The target, a bacterial DUF6953 family protein: MTTAAVAEWMLAQVRERGMLEQEVAVYAIFRQFGAEFTYTNENGSPAIARPVLNAFKRLSGDEVVWSRADRSWRLREHYDRVGRQQE

The starting antibody Fv: VH: EVQLVESGGGLVKPGGSLRLSCAASGFTVSENLMHWVRQAPGKGLEWVSSIAQGGAFIYYADSVKGRFTISRDNSGNSLFLQMNSLRVEDTAVYYCARETSIRTRTQYLNYIDNWGQGTLVTVSS VL: QSVLTQTPSASGTPGQRVTISCSGSRSIIGGNPVYWFQQFPGAAPQLLIYRNDQRHSGVPARFSGSKSDTSASLAISGLRSEDEAHYYCAALDLSRRRYVFGGGTKVTVL

Modelled complex:
Amino acid sequence: MTTAAVAEWMLAQVRERGMLEQEVAVYAIFRQFGAEFTYTNENGSPAIARPVLNAFKRLSGDEVVWSRADRSWRLREHYDRVGRQQE
Amino acid sequence: EVQLVESGGGLVKPGGSLRLSCAASGFTVSENLMHWVRQAPGKGLEWVSSIAQGGAFIYYADSVKGRFTISRDNSGNSLFLQMNSLRVEDTAVYYCARETSIRTRTQYLNYIDNWGQGTLVTVSS
Amino acid sequence: QSVLTQTPSASGTPGQRVTISCSGSRSIIGGNPVYWFQQFPGAAPQLLIYRNDQRHSGVPARFSGSKSDTSASLAISGLRSEDEAHYYCAALDLSRRRYVFGGGTKVTVL
């Protein structure tokens, strides 16, 4: 069980489903890989551990963007701005 | 030995409140994913709520969200379900359940392995 | 109207094989681990099978589980009178972050 394995799972979800909601991702990571890949943020909500997010960013490169409005990762589209963060 | 003992059930009128308790022994509640599951008389099982280690993962069935609150007391090694605005359809035996996990080098496995004997909640005029 | 649909009843004579089915969508059954529970009258449920086909500790080998994309099955070989009980399938719905249970199957030993 490694951060790389979790990151690979995340990328597979985005590729297969077109998108991955953060709340769905963090729950699935907790239930499939264990609590060490998550933490409780200052708001009391579950969050994905930073090492996992860093590995996911490195693995997915320009293929995946973060949609702030949808709180989701999705595949990059031709109209997207340069960079990972979108609207 | 793992043991779960529910209490706090009883007869209550619609709109009323009850607080269910689940006393645990043989394991630490705060280190486990804990569930409430209910069963209406003569009916099947229905998942109600879960609370995980660390308390960040709290989830409810749609039918109870906003009315029920799951919580725990780590010093007393106990799980609770506060039930407000009770309805006739909440009538059921309520079970406390523990989910355990097994970590191997290649796998992380979860399953509900222990249940209490349940406490009956009857909501009736 | 459960998301997981079980046949309501099944029966057999001692020594026979009985199979219980649990049907659902690919996203519920195919994408998630499936569990089986046994419940005797007046008692709490007990775990039989986890992760589709793994027997819980102490469960006799005559109980076995299997799964396809839209269906899960529990088989009881060498049926015994003590197997008369209700059987529930369950799935962990990762996308909705909840457990779902089937409606249950009553097994009768004739």

The site is mostly helical, spanning E23, V24, Y27, F30, R31 and Q32, with M1, E36 and P46 nearby. At the start, heavy F57 lies against Y27 and F30, while salt bridges join heavy E99 to R31, heavy R103 to E36 and light R97 to E23. Antibody residues are always marked heavy or light and numbered sequentially along each chain; unmarked residues are the target's.

All structures here are predicted, and every verdict on binding is computed from them, not measured. Each variant is made from, and compared with, the best design so far, called the reference.

What does heavy L33Y + light S95F do to the starting design?

It ranks better and becomes the reference. Heavy Y33 keeps the leucine's contact with R31 and adds F30. Where serine only grazed the target, light F95 rests against Q13, R17 and V24. Both rings plausibly bury more surface, though their contributions cannot be separated.

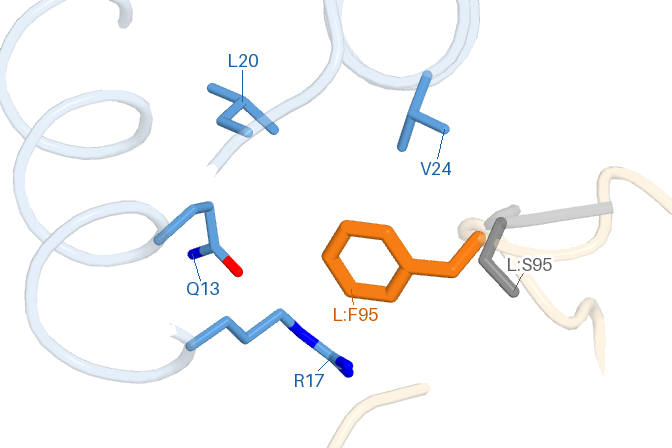
Light S95F beside Q13, R17, L20 and V24, with the old side chain gray, the new one orange and target residues blue. Each close-up shows one of several predicted models, with close polar atoms joined by dashes; the discussion ignores those that don't recur across predictions.

How does heavy N110D + light S27M + light L94M fare?

It ranks far worse. Heavy D110 exchanges a hydrogen bond to the R31 backbone for a salt bridge, light M27 reaches R17, and light M94 leaves R31 for Y27. Since heavy E99 already pairs with R31, a second acid may not repay the lost contacts.

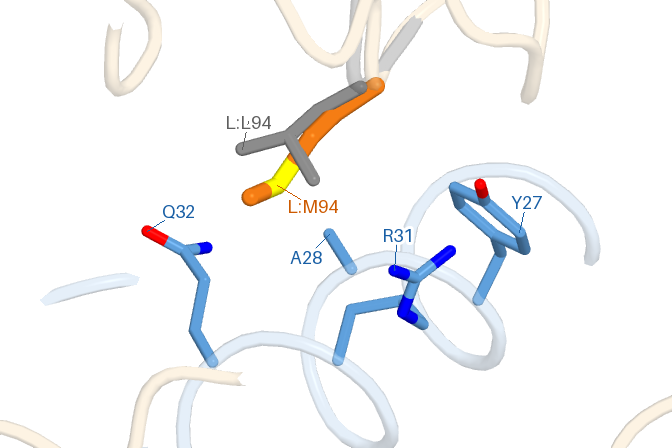
Light L94M beside Y27, A28, R31 and Q32.

What follows from heavy Y33E + heavy A52L + heavy Y59K?

Binding is predicted to diminish sharply. Heavy L52 gains Y27 and R31, but heavy E33 hardly reaches F30 and loses R31, while heavy K59 lets go of Y27. Flexible, charged side chains probably cover this aromatic patch less well than tyrosines.

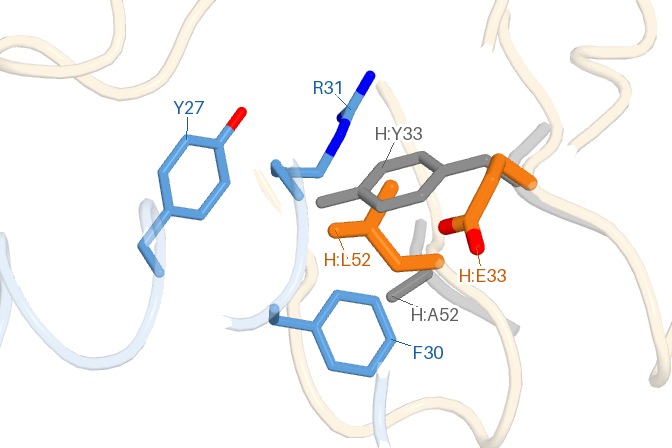
Heavy A52L + heavy Y33E beside Y27, F30 and R31.

Where does heavy Y33I + heavy T106N + light R97I rank?

It ranks worse than the reference. Heavy I33 retains F30 and R31, and heavy 106 stays peripheral. Light I97 gives up the E23 salt bridge to lie along E23, V24 and Y27. Heavy Y108 and light L94 both lose contact with R31, which may contribute, but no single cause is isolated.

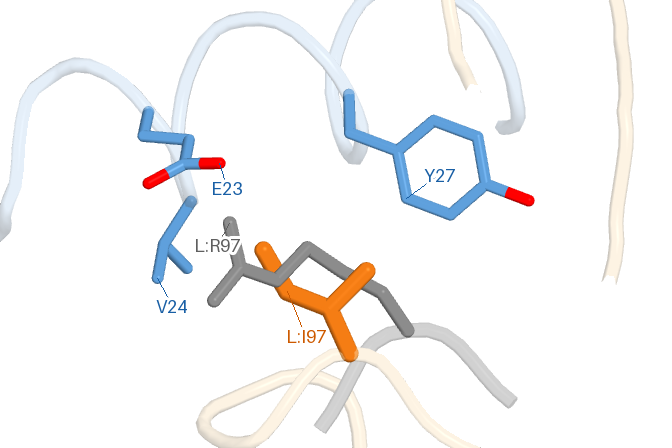
Light R97I beside E23, V24 and Y27.

What is the effect of heavy A56G + heavy E99S + light F95L?

The set is predicted to be very harmful, and the antibody can no longer be placed reliably. Judging from the old contacts, losing heavy E99's salt bridge to R31 is a likely cause. The ring at light 95 also goes, whereas heavy A56 had little contact to lose.

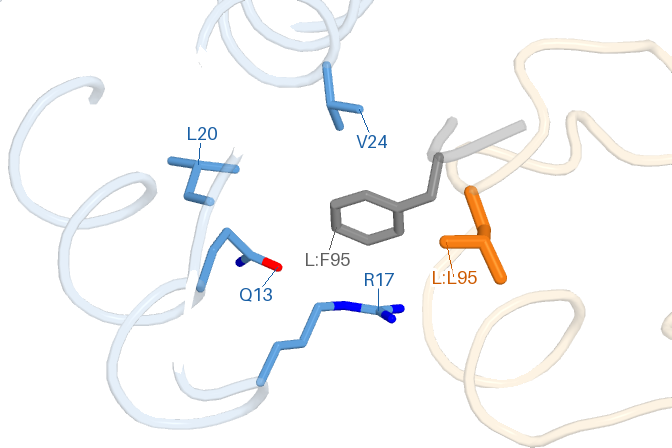
Light F95L, laid onto the reference pose, beside Q13, R17, L20 and V24.

How does heavy Q53M + heavy R103S + light Y99F compare?

This variant ranks worse. Heavy M53 still meets F30, but heavy S103 loses the E36 salt bridge and a hydrogen bond to the F33 backbone. Light F99 lacks the hydroxyl that bonded to R31. These polar losses probably outweigh a backbone bond gained between heavy R105 and M1.

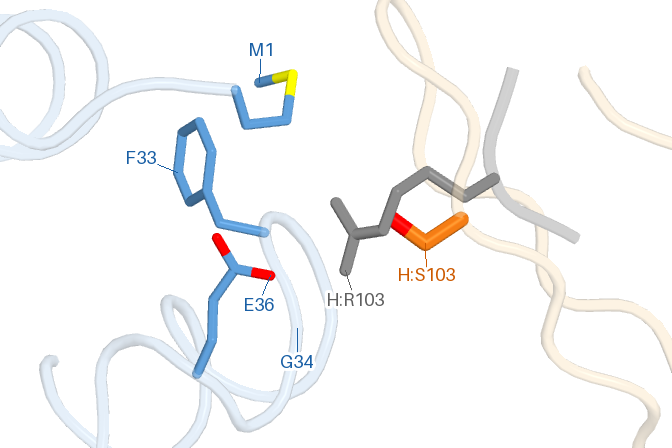
Heavy R103S beside M1, F33, G34 and E36.

What happens with heavy Y59W + heavy Q107I + light F95V?

It is predicted to diminish binding greatly. Heavy W59 keeps Y27, heavy I107 loses a faint touch on M1, and light V95 only skims the patch that phenylalanine covered. Heavy F57 also loses V26 and Y27, perhaps displaced by the nearby tryptophan.

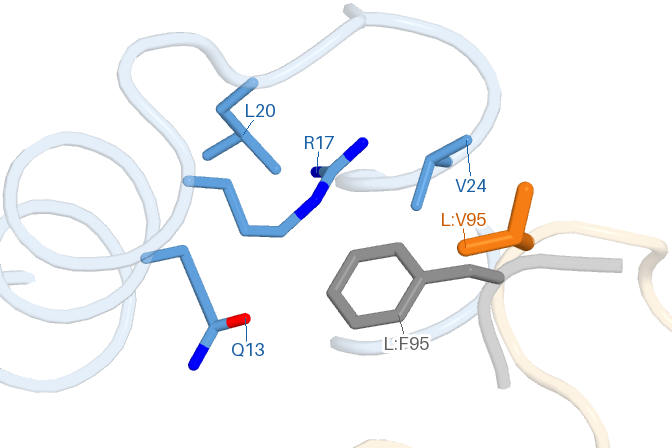
Light F95V beside Q13, R17, L20 and V24.

What comes of heavy E99I + light L92E + light L94I?

The result ranks far worse. The salt bridge to R31 passes from heavy 99 to light E92, while light I94 loses R31 and Q32, and heavy Y33 and heavy Q53 lose F30. An acid elsewhere apparently cannot make up for disturbing the arrangement around R31.

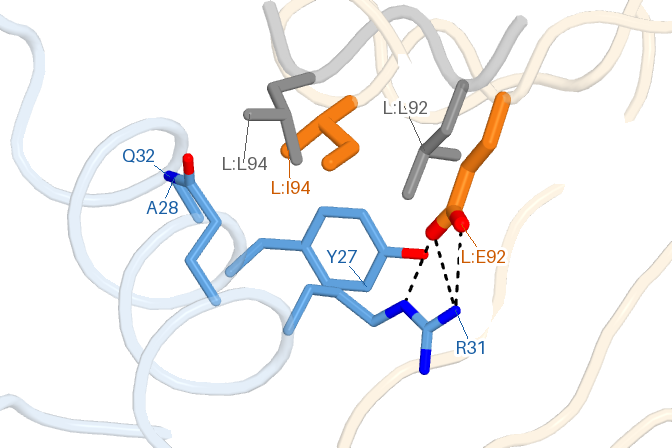
Light L94I + light L92E beside Y27, A28, R31 and Q32.

How does the design respond to heavy A52W + heavy Y59I + light R97L?

These substitutions are predicted to be severely harmful, and no dependable model of the complex emerges. Tryptophan may not fit where alanine sat against F30. The other changes remove a ring from Y27 and a charge partner from E23, so the cause remains uncertain.

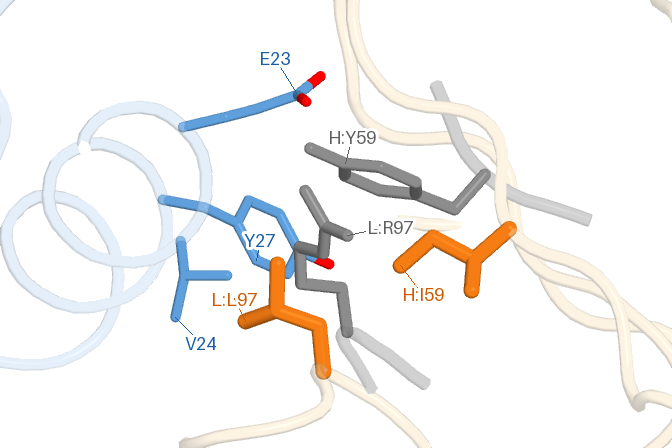
Light R97L + heavy Y59I beside E23, V24 and Y27.

What about heavy A56I + heavy R105E + heavy L109I?

It is predicted to boost binding, and all three substitutions enter the reference. Heavy I56 reaches F30, where alanine merely brushed P46, so added hydrophobic contact may help. Heavy E105 bonds to M1 and heavy Y108 to Q32, both backbone to backbone, which leaves the role of the charge reversal unclear. Heavy 109 makes no lasting contact before or after.

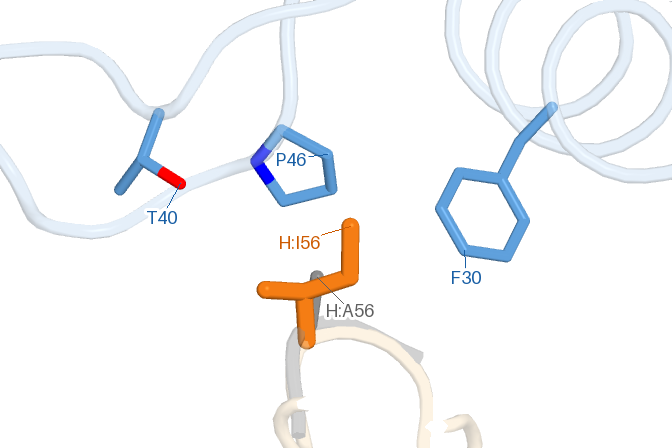
Heavy A56I beside F30, T40 and P46.

Where does heavy Y33H + heavy F57W + light F95H land?

It ranks far worse. Heavy H33 gains F30 but drops the hydrogen bond to R31 that tyrosine makes in this reference, and light H95 keeps only V24. Heavy W57 retains its partners, yet heavy Q53 and heavy I56 lose F30, suggesting that the larger ring crowds them.

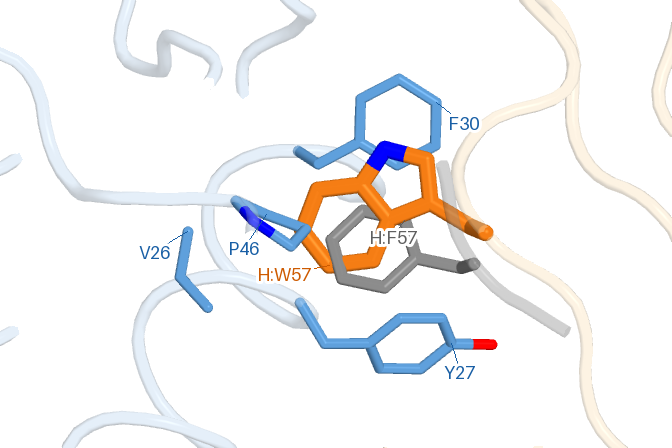
Heavy F57W beside V26, Y27, F30 and P46.

What does heavy E99T + heavy T106V + light Y99R bring?

Predicted binding is greatly diminished, with no trustworthy placement on the target. Heavy 106 and light 99 had only marginal contacts. Threonine, however, removes the acid paired with R31, and the new arginine could repel that same residue.

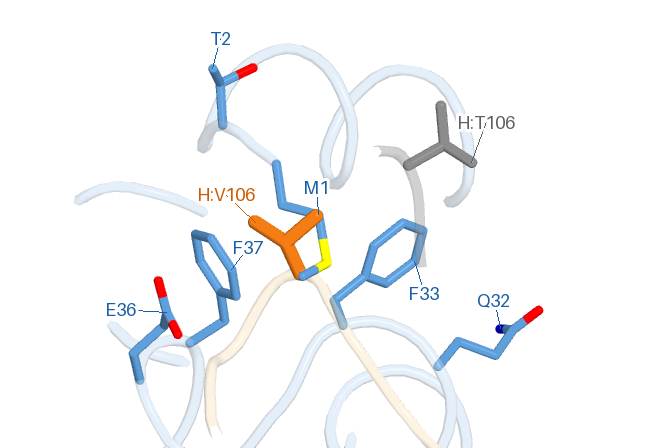
Heavy T106V, laid onto the reference pose, beside M1, T2, Q32, F33, E36 and F37.

How does heavy I56L + light S27D rank?

It ranks about the same, so the reference stays. Heavy L56 shifts from F30 to T40 while heavy A52 regains F30, possibly an even trade. Light 27 scarcely reaches R17 as either serine or aspartate.

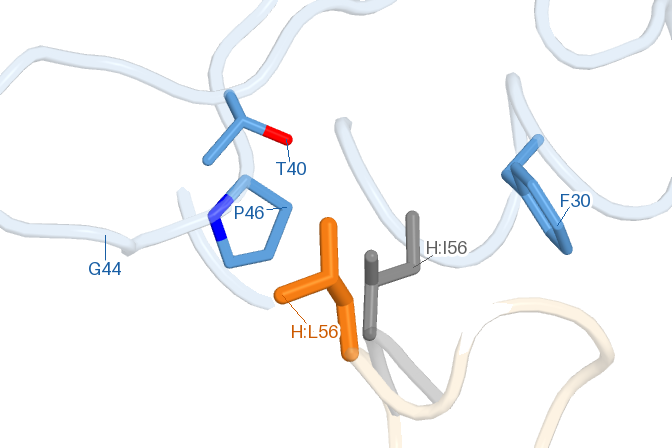
Heavy I56L beside F30, T40, G44 and P46.

What results from heavy T104M + heavy Y108G?

The pair is predicted to be very harmful. Heavy G108 keeps the backbone bond to Q32 but loses the ring's contacts with M1, Q32, F33 and G34, and may loosen the loop. That seems more costly than heavy 104 losing its slight touch on M1.

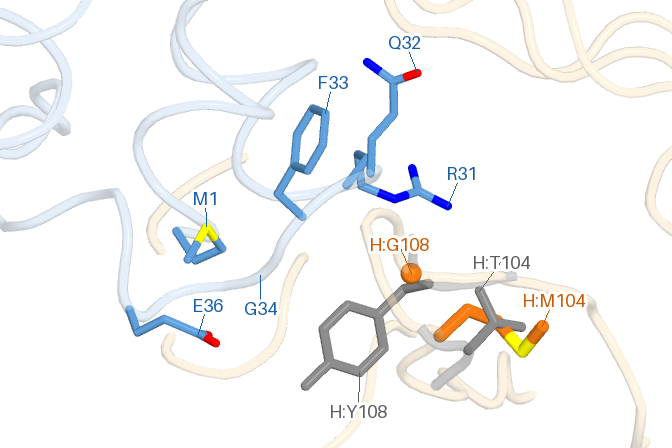
Heavy Y108G + heavy T104M beside M1, R31, Q32, F33, G34 and E36.

How does heavy N110H + light F95G + light R97F fare?

It is predicted to be helpful and becomes the reference. Heavy H110 preserves the hydrogen bond to the R31 backbone and also leans against that residue. Light F97 trades the salt bridge for contact across E23, V24 and Y27, while heavy Y59 gains a hydrogen bond to E23. These gains seem to outweigh the contacts light G95 surrenders, so a ring at light 95 is not essential here.

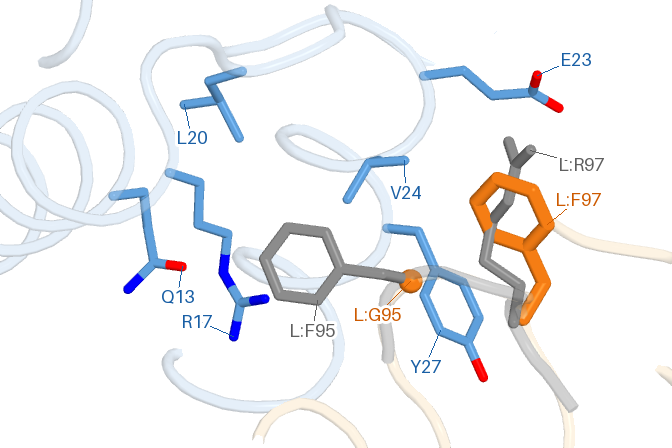
Light R97F + light F95G beside Q13, R17, L20, E23, V24 and Y27.

What is the effect of heavy Y33W + heavy F57Q?

The variant ranks worse. Heavy W33 adds F30, but heavy Q57 loses V26 and Y27. Heavy I56 also comes away from F30 and P46, and heavy Y59 loses its bond to E23. Polar glutamine probably supports this hydrophobic cluster less well than phenylalanine.

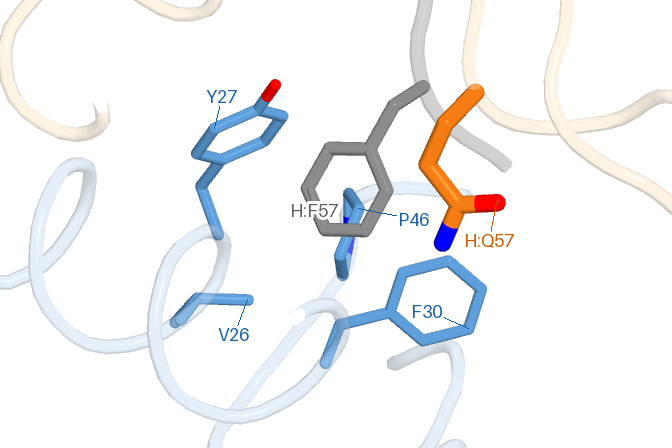
Heavy F57Q beside V26, Y27, F30 and P46.

The best design overall carries heavy L33Y + heavy A56I + heavy R105E + heavy L109I + heavy N110H + light S95G + light R97F. It ranks far better than the start, and its interface is predicted with confidence.

Its sequence: VH: EVQLVESGGGLVKPGGSLRLSCAASGFTVSENYMHWVRQAPGKGLEWVSSIAQGGIFIYYADSVKGRFTISRDNSGNSLFLQMNSLRVEDTAVYYCARETSIRTETQYIHYIDNWGQGTLVTVSS VL: QSVLTQTPSASGTPGQRVTISCSGSRSIIGGNPVYWFQQFPGAAPQLLIYRNDQRHSGVPARFSGSKSDTSASLAISGLRSEDEAHYYCAALDLGRFRYVFGGGTKVTVL

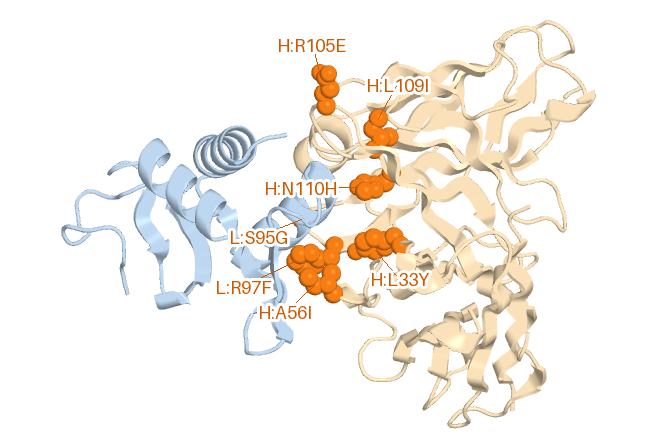
The final complex, with the target pale blue, the antibody pale orange and side chains that differ from the start as orange spheres.

Because substitutions always come in groups, preferences at single positions are inferences. Around R31, the predictions favor an acid at heavy 99, backed by heavy Y33, heavy H110 and light L94. Over Y27 and F30, they favor phenylalanine at heavy 57, tyrosine at heavy 59, a small side chain at heavy 52 and a branched hydrophobic one at heavy 56. On the flanks, they favor aromatic rings at heavy 108 and light 97, with heavy R103 facing E36. They argue against removing the heavy 99 acid, stripping the heavy 108 ring, enlarging heavy 52 or heavy 57, and replacing the central aromatics with charged or polar side chains.